Substitutions in a minibinder against a Singulisphaera carboxypeptidase regulatory-like domain-containing protein

Target sequence: MKALVSWYDHRGFVLVSALVLVTISGCGGRDKDELPAVAAAGKVTYKGSPVSKGTMYFLPDKGRPSTGIIKDGSFTLTTYTDGDGAVAGKHQVGVLVTEEVPTKGGDFVPKYLIPEKYSQPENSGIAIDIPPAGNTNIQIDIK

Starting binder, 73 residues: DFYGLLQLVKEMAKELGTEVPEDVLDEVLKVLEKLQNSDKPETVEFKDGDRTFWIILPRISPGRFAIMIFVRN

A model of the two together, with the target as the first chain:
Amino acid sequence: MKALVSWYDHRGFVLVSALVLVTISGCGGRDKDELPAVAAAGKVTYKGSPVSKGTMYFLPDKGRPSTGIIKDGSFTLTTYTDGDGAVAGKHQVGVLVTEEVPTKGGDFVPKYLIPEKYSQPENSGIAIDIPPAGNTNIQIDIK
Amino acid sequence: DFYGLLQLVKEMAKELGTEVPEDVLDEVLKVLEKLQNSDKPETVEFKDGDRTFWIILPRISPGRFAIMIFVRN
């Protein structure tokens, strides 16, 4: 699985981080065979404190990625329909938590509040296995 | 004006060895309009041969987005 992450500002300045890993995972490629989403939600902390805001990315070994907004340390994942969860199986997890800081030119740039490597699912070191029955008590603690 | 974002999406796709179809770029624009009133990340999918690509667009703040593109064979 390959991931390329970049930042967009209306003024076109971006930070691009590319991690290129070509893998062949299963014989999947059939766009009509969507894997079902199962309930998936939980909590995320950084150095023992709830992450107040941010975005979670769960990239499964097979199927469509899921995302979730972090609010007061809690998140609920969405794959197809708002709040439906994630596909079952192993996921590599990315956590994107930034703050906007002003520049002298009156613009804003993102500042990572949690180290950038954690926003890259392949580099985060965070893996979660979601059982077929779902898991609404996922616990992620970023040290 | 989302022209700069579409150019960046095209450049990122080129780095991953694909070209984003025009109808998919139209879908990205629809997603960006939806994101004006929502902070929930949106995902746009397209295929190139046996590869599947997902463009994920979390809104960081009004008018500011992260762009993530994932590919799977």

In the starting model, the binder's third strand paired through backbone hydrogen bonds with the target's K2 to Y8 segment, and its first helix lay against the same stretch. Its first two strands reached the target's Y57, R64, P65 and T67. All structures and effects below came from a structural model, and although plausible, none was verified by experiment. Each step was compared with the incumbent, the best design up to that point.

Step 1. D50N was predicted to be neutral, and the starting design remained the incumbent. Neither aspartate nor asparagine in this binder loop kept a steady contact with the target, so removing the charge probably mattered little.

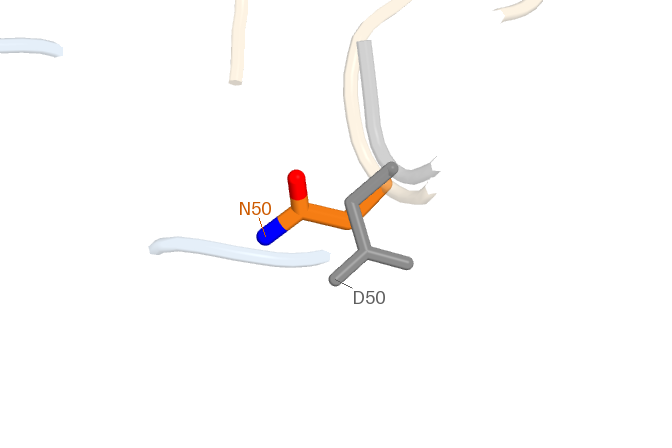
D50N, with no target residue near enough to draw; close-ups show old side chains in gray, new ones in orange and target residues in blue. Here and below, any dashes link polar atoms that lie close in one sampled model; only those that persist from model to model count as bonds in the text.

Step 2. K47R left the ranking essentially unchanged and was not kept. On the first strand, lysine had rested against target D31, whereas arginine retained the positive charge but only grazed it. That contact seemed to contribute little.

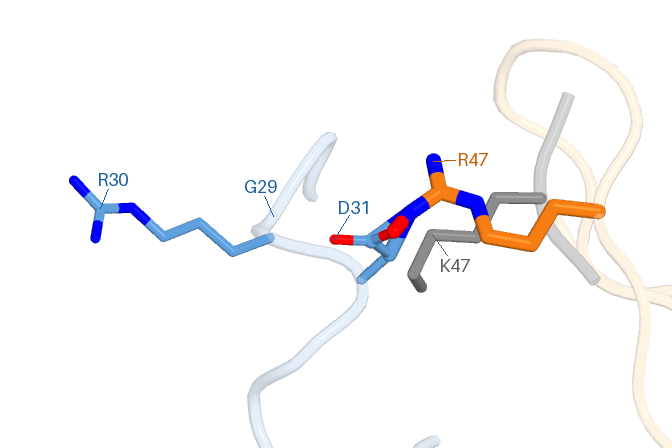
K47R beside target G29, R30 and D31.

Step 3. R64K, I67R and V71T, all on the third strand, were together predicted to be neutral and were dropped. Binder R64 had formed salt bridges with target D9 and E100, which the shorter lysine lost. The pose shifted, and positions 67 and 71 lost their backbone pairing with target S6 and K2. The contacts did not explain why this cost so little.

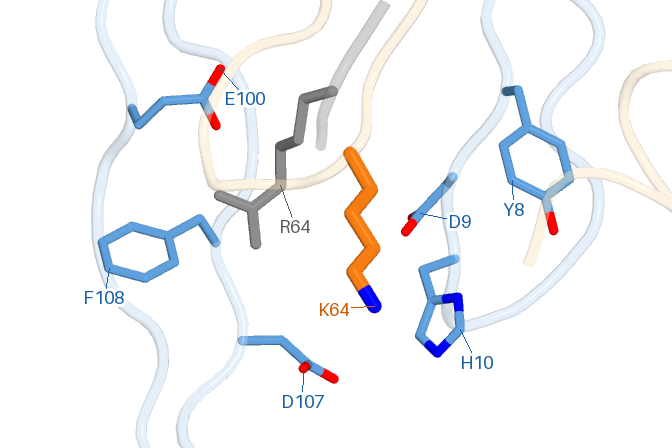
R64K with target Y8, D9, H10, E100, D107 and F108.

Step 4. With L5I, L16S and S61N, predicted affinity held level and the incumbent stood. The pose moved, and the two helix positions lost their contacts with target Y8, K2 and L4. Asparagine preserved the serine's hydrogen bond to target E100, as either polar side chain can donate to a carboxylate.

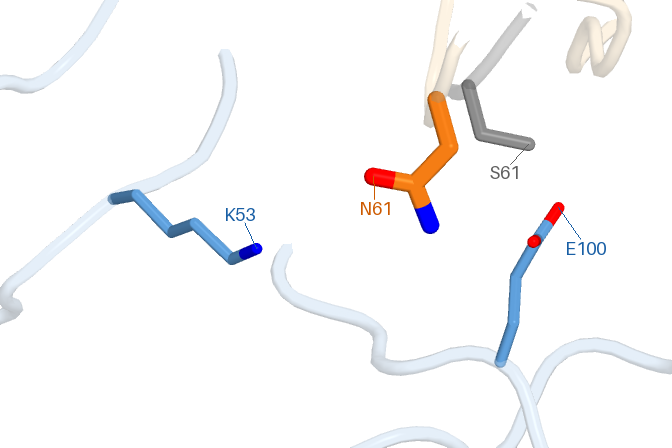
S61N near target K53 and E100.

Step 5. G4M, T43Y and I60M ranked worse and were discarded. Binder T43 had lain against target R64, I60 against target W7, and G4 near target Y8. The variant could not be placed reliably on the target, so there were no new contacts to interpret and no single substitution to blame.

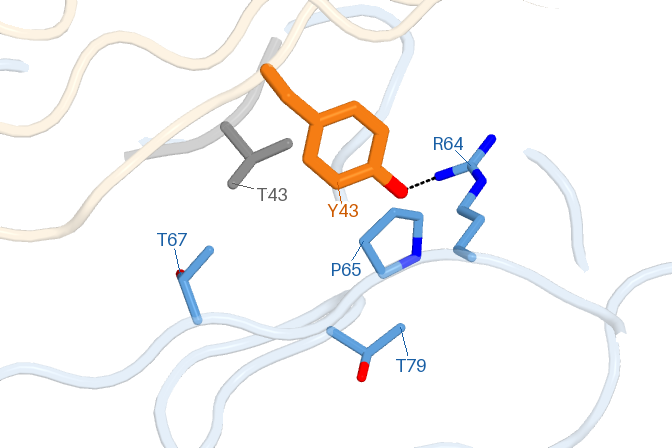
T43Y with target R64, P65, T67 and T79.

Step 6. M68F made no appreciable difference to predicted affinity and was set aside. Phenylalanine sat against target V5 and Y57 just as methionine had, suggesting that this patch accepted different hydrophobic shapes.

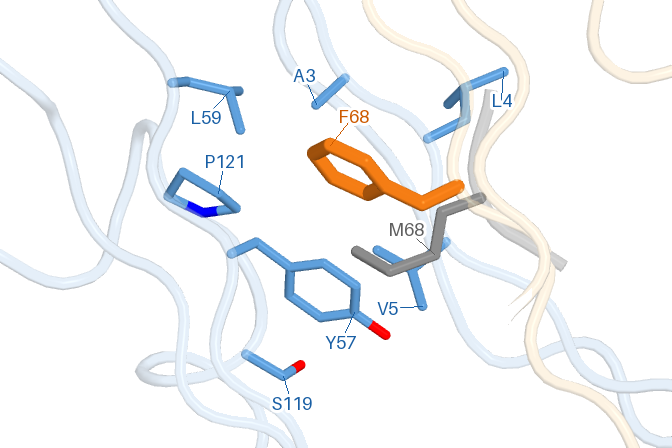
M68F among target A3, L4, V5, Y57, L59, S119 and P121.

Step 7. L5Y and F65L produced a large increase in predicted affinity and became the incumbent. Tyrosine kept the helix against target Y8, now offering an aromatic partner, while position 65 lost its backbone pairing with that residue. Binder L8, P58 and I60 gained contacts with target W7, T55 and L96, respectively. This broader fit may have explained the gain, but neither substitution was tested alone.

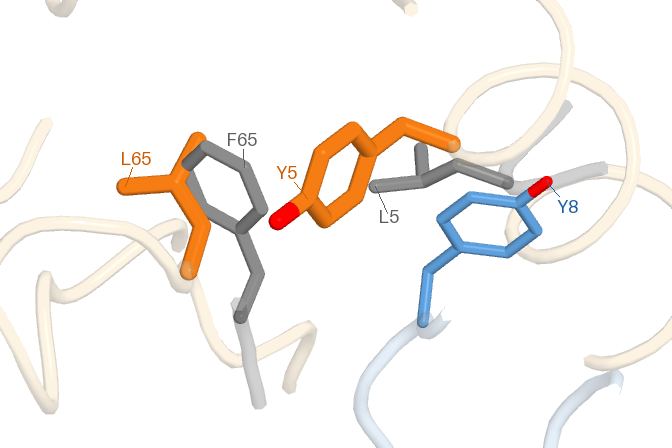
F65L and L5Y with target Y8.

Step 8. L65Y was predicted to be deleterious and was rejected. Like leucine, tyrosine only brushed the target strand. Binder Y5 gained a hydrogen bond to the backbone of target Y8, but L8 lost target W7, and I60 lost target L96 and P110. In this background, the larger ring may have unsettled nearby hydrophobic contacts.

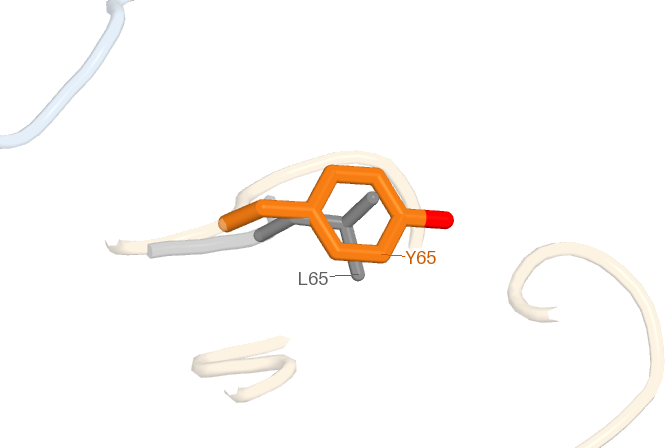
L65Y, with no target residue close enough to draw.

Step 9. Under I69K and F70Y, predicted affinity decreased sharply, and the incumbent was retained. Binder I69 had paired with the backbone of target L4, and F70 had nestled among target A3, Y57, L59 and P121. In the shifted pose, lysine met target L59, tyrosine merely skimmed target K2, and the helix lost contacts. Added charge and polarity plausibly disrupted this hydrophobic region, though either change could have been responsible.

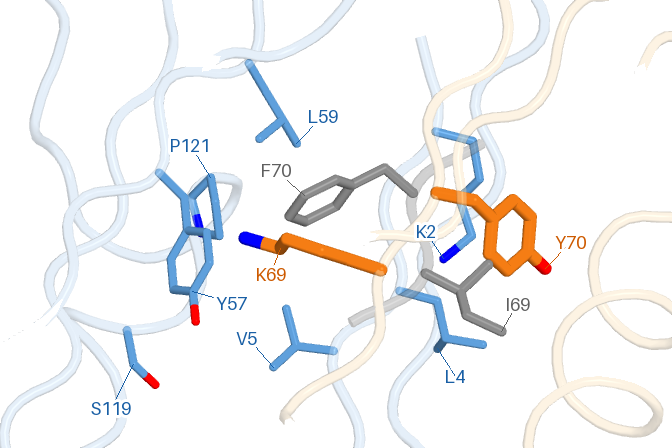
I69K and F70Y with target K2, L4, V5, Y57, L59, S119 and P121.

Step 10. P58K, A66H and M68I ranked better and were carried forward. Alanine had hardly reached the target, but histidine lay against target W7, Y57, L96 and S119 and hydrogen-bonded to Y57. Isoleucine kept target V5 and Y57 and added P121, while lysine kept the proline's contact with target T55. The pose shifted, and binder L8 lost target W7. A polar ring filling vacant space was a plausible source of the gain, although the three changes were not separated.

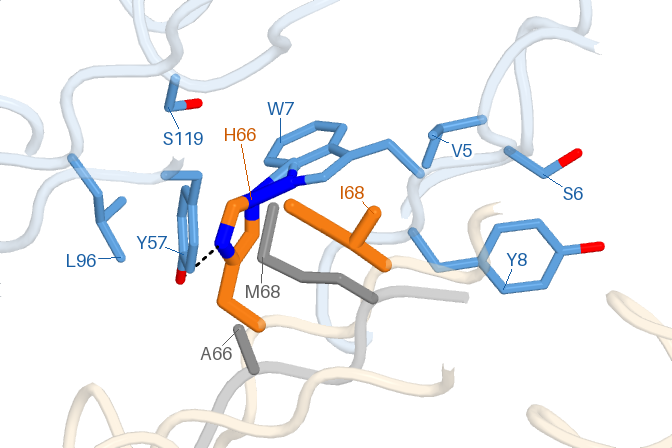
M68I and A66H with target V5, S6, W7, Y8, Y57, L96 and S119.

Step 11. M12F was neutral in the prediction and was not adopted. Methionine on the helix had touched target S6, whereas phenylalanine found no lasting partner, so that contact appeared dispensable.

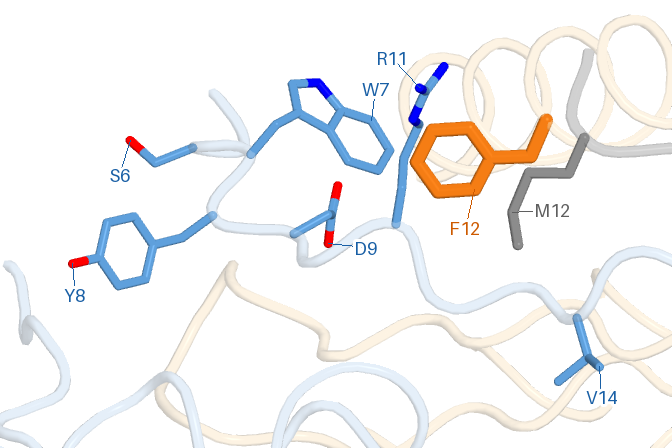
M12F near target S6, W7, Y8, D9, R11 and V14.

Step 12. L65Y, tried on the current incumbent, was predicted to be beneficial and was kept. Tyrosine again made only marginal contact, here with target S6, and binder Y5 again gained a hydrogen bond to the backbone of target Y8. This time the losses seen in step 8 did not accompany it. The effect was probably indirect and depended on the background established in step 10.

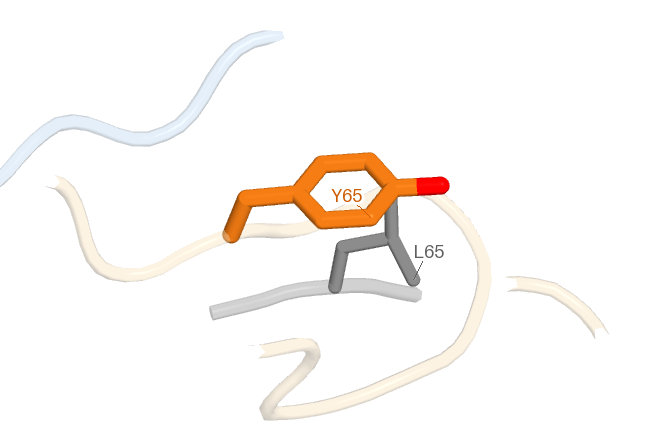
L65Y, with no target residue within drawing range.

Step 13. D1Q, R59K and I60K ranked alongside the incumbent and did not replace it. Position 1 lost a faint contact with target Y8, and position 59 lost its salt bridge to target E100. Binder K60 still lay against target L96 and P110 and added a hydrogen bond to Y112. Its hydrocarbon stem apparently stood in for isoleucine, and gains and losses may have cancelled.

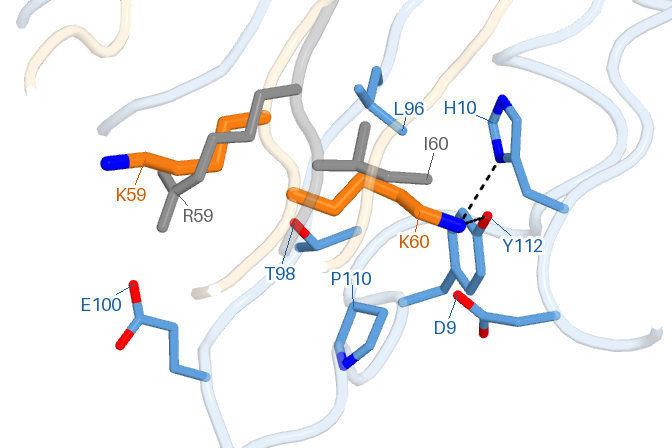
I60K and R59K with target D9, H10, L96, T98, E100, P110 and Y112.

Step 14. G63V and R72Y were predicted to be strongly deleterious and were discarded. Binder R72 had hydrogen-bonded to the backbone of target P60 and D61, whereas tyrosine moved to target K62 and G63, bonding to the latter's backbone. Valine made little contact, but may have strained a binder loop suited to glycine, since neighbouring P62 lost target E100. Either substitution could have caused the decline.

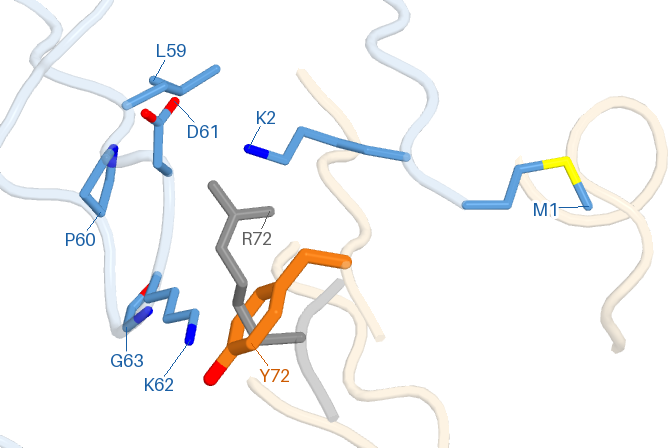
R72Y with target M1, K2, L59, P60, D61, K62 and G63.

Step 15. After D1H and Y5E, predicted affinity was about the same, and neither was kept. Histidine had no stable contact. Glutamate stayed against target Y8 without the tyrosine's hydrogen bond, while binder L8 and L16 gained target Y8 and L4. Neither the ring nor its hydrogen bond seemed essential in this background.

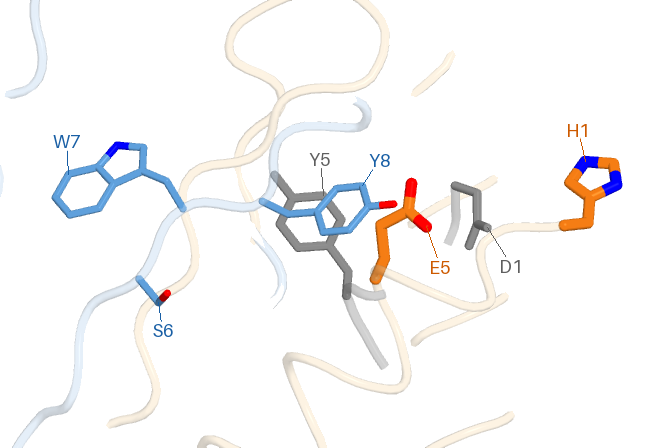
Y5E and D1H beside target S6, W7 and Y8.

Step 16. E15K, I67V and F70A were jointly predicted to be neutral, leaving the incumbent in place. Positions 15 and 67 had little or no contact before or after. Phenylalanine had covered target M1, L59, P60 and P65, and alanine kept only L59. Gains elsewhere, including binder K58 against target L96, may have compensated, but a large ring at 70 was apparently not required.

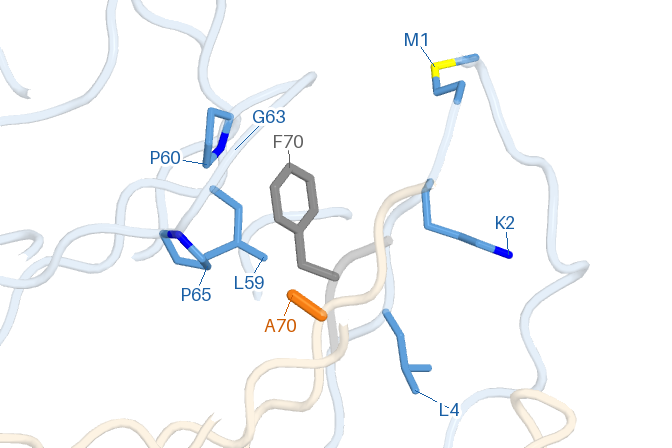
F70A with target M1, K2, L4, L59, P60, G63 and P65.

Step 17. W54L ranked far worse and was rejected. On the second strand, tryptophan had spanned target G63, R64 and P65, while leucine reached only R64 and P65. The broad indole probably covered this loop in a way the smaller aliphatic side chain could not, and may also have supported the binder's fold.

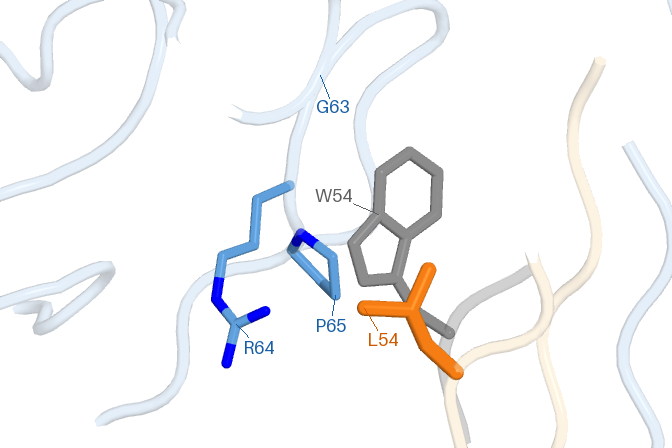
W54L against target G63, R64 and P65.

Step 18. I67L and N73E brought no clear change in predicted affinity and were not kept. Both positions remained peripheral, 67 beside the target strand and terminal 73 near target T23 and I24. The pose shifted, with binder Y5 losing target Y8 and K58 gaining target L96, but the contacts did not clearly explain the tie.

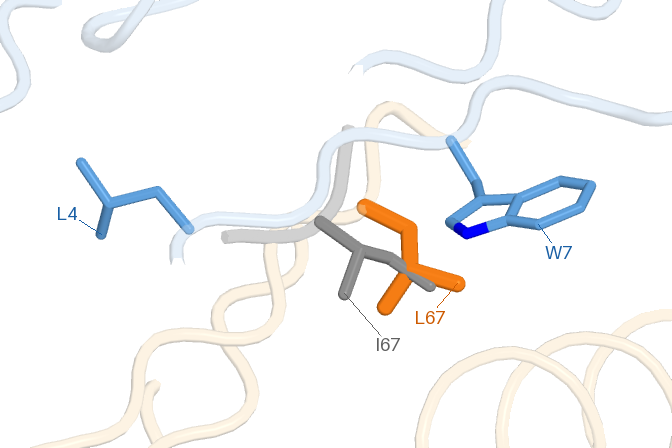
I67L near target L4 and W7.

The best design was the incumbent from step 12, carrying L5Y, P58K, F65Y, A66H and M68I. It ranked far better than the start, and its interface was predicted with confidence.

Final sequence: DFYGYLQLVKEMAKELGTEVPEDVLDEVLKVLEKLQNSDKPETVEFKDGDRTFWIILKRISPGRYHIIIFVRN

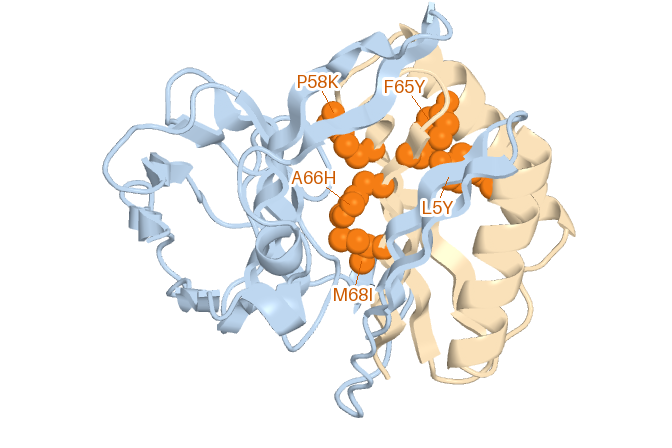
The final complex, with the target in pale blue, the binder in pale orange and side chains that differ from the start as orange spheres.

The predictions favored a broad aromatic at binder position 54, over the target's G63 to P65 loop, where a single substitution gave the clearest evidence. Around target Y57, they favored a hydrophobic residue at 68 and histidine at 66, although histidine was only tested in combination. Position 60 could meet target L96 and P110 with either isoleucine or lysine. Tyrosine at 5 lay against target Y8 but appeared replaceable, and tyrosine at 65 helped only once positions 58, 66 and 68 had changed.

At the edges, binder E45 formed a salt bridge with target R64, and binder R59 and R64 met acidic target residues, though variants with lysine at either of those two positions held their rank. The predictions argued against shrinking W54 to leucine, and against the combinations I69K with F70Y, G63V with R72Y, and G4M with T43Y and I60M. Keeping a hydrophobic residue at 69, glycine at 63 and arginine at 72 was therefore the cautious reading.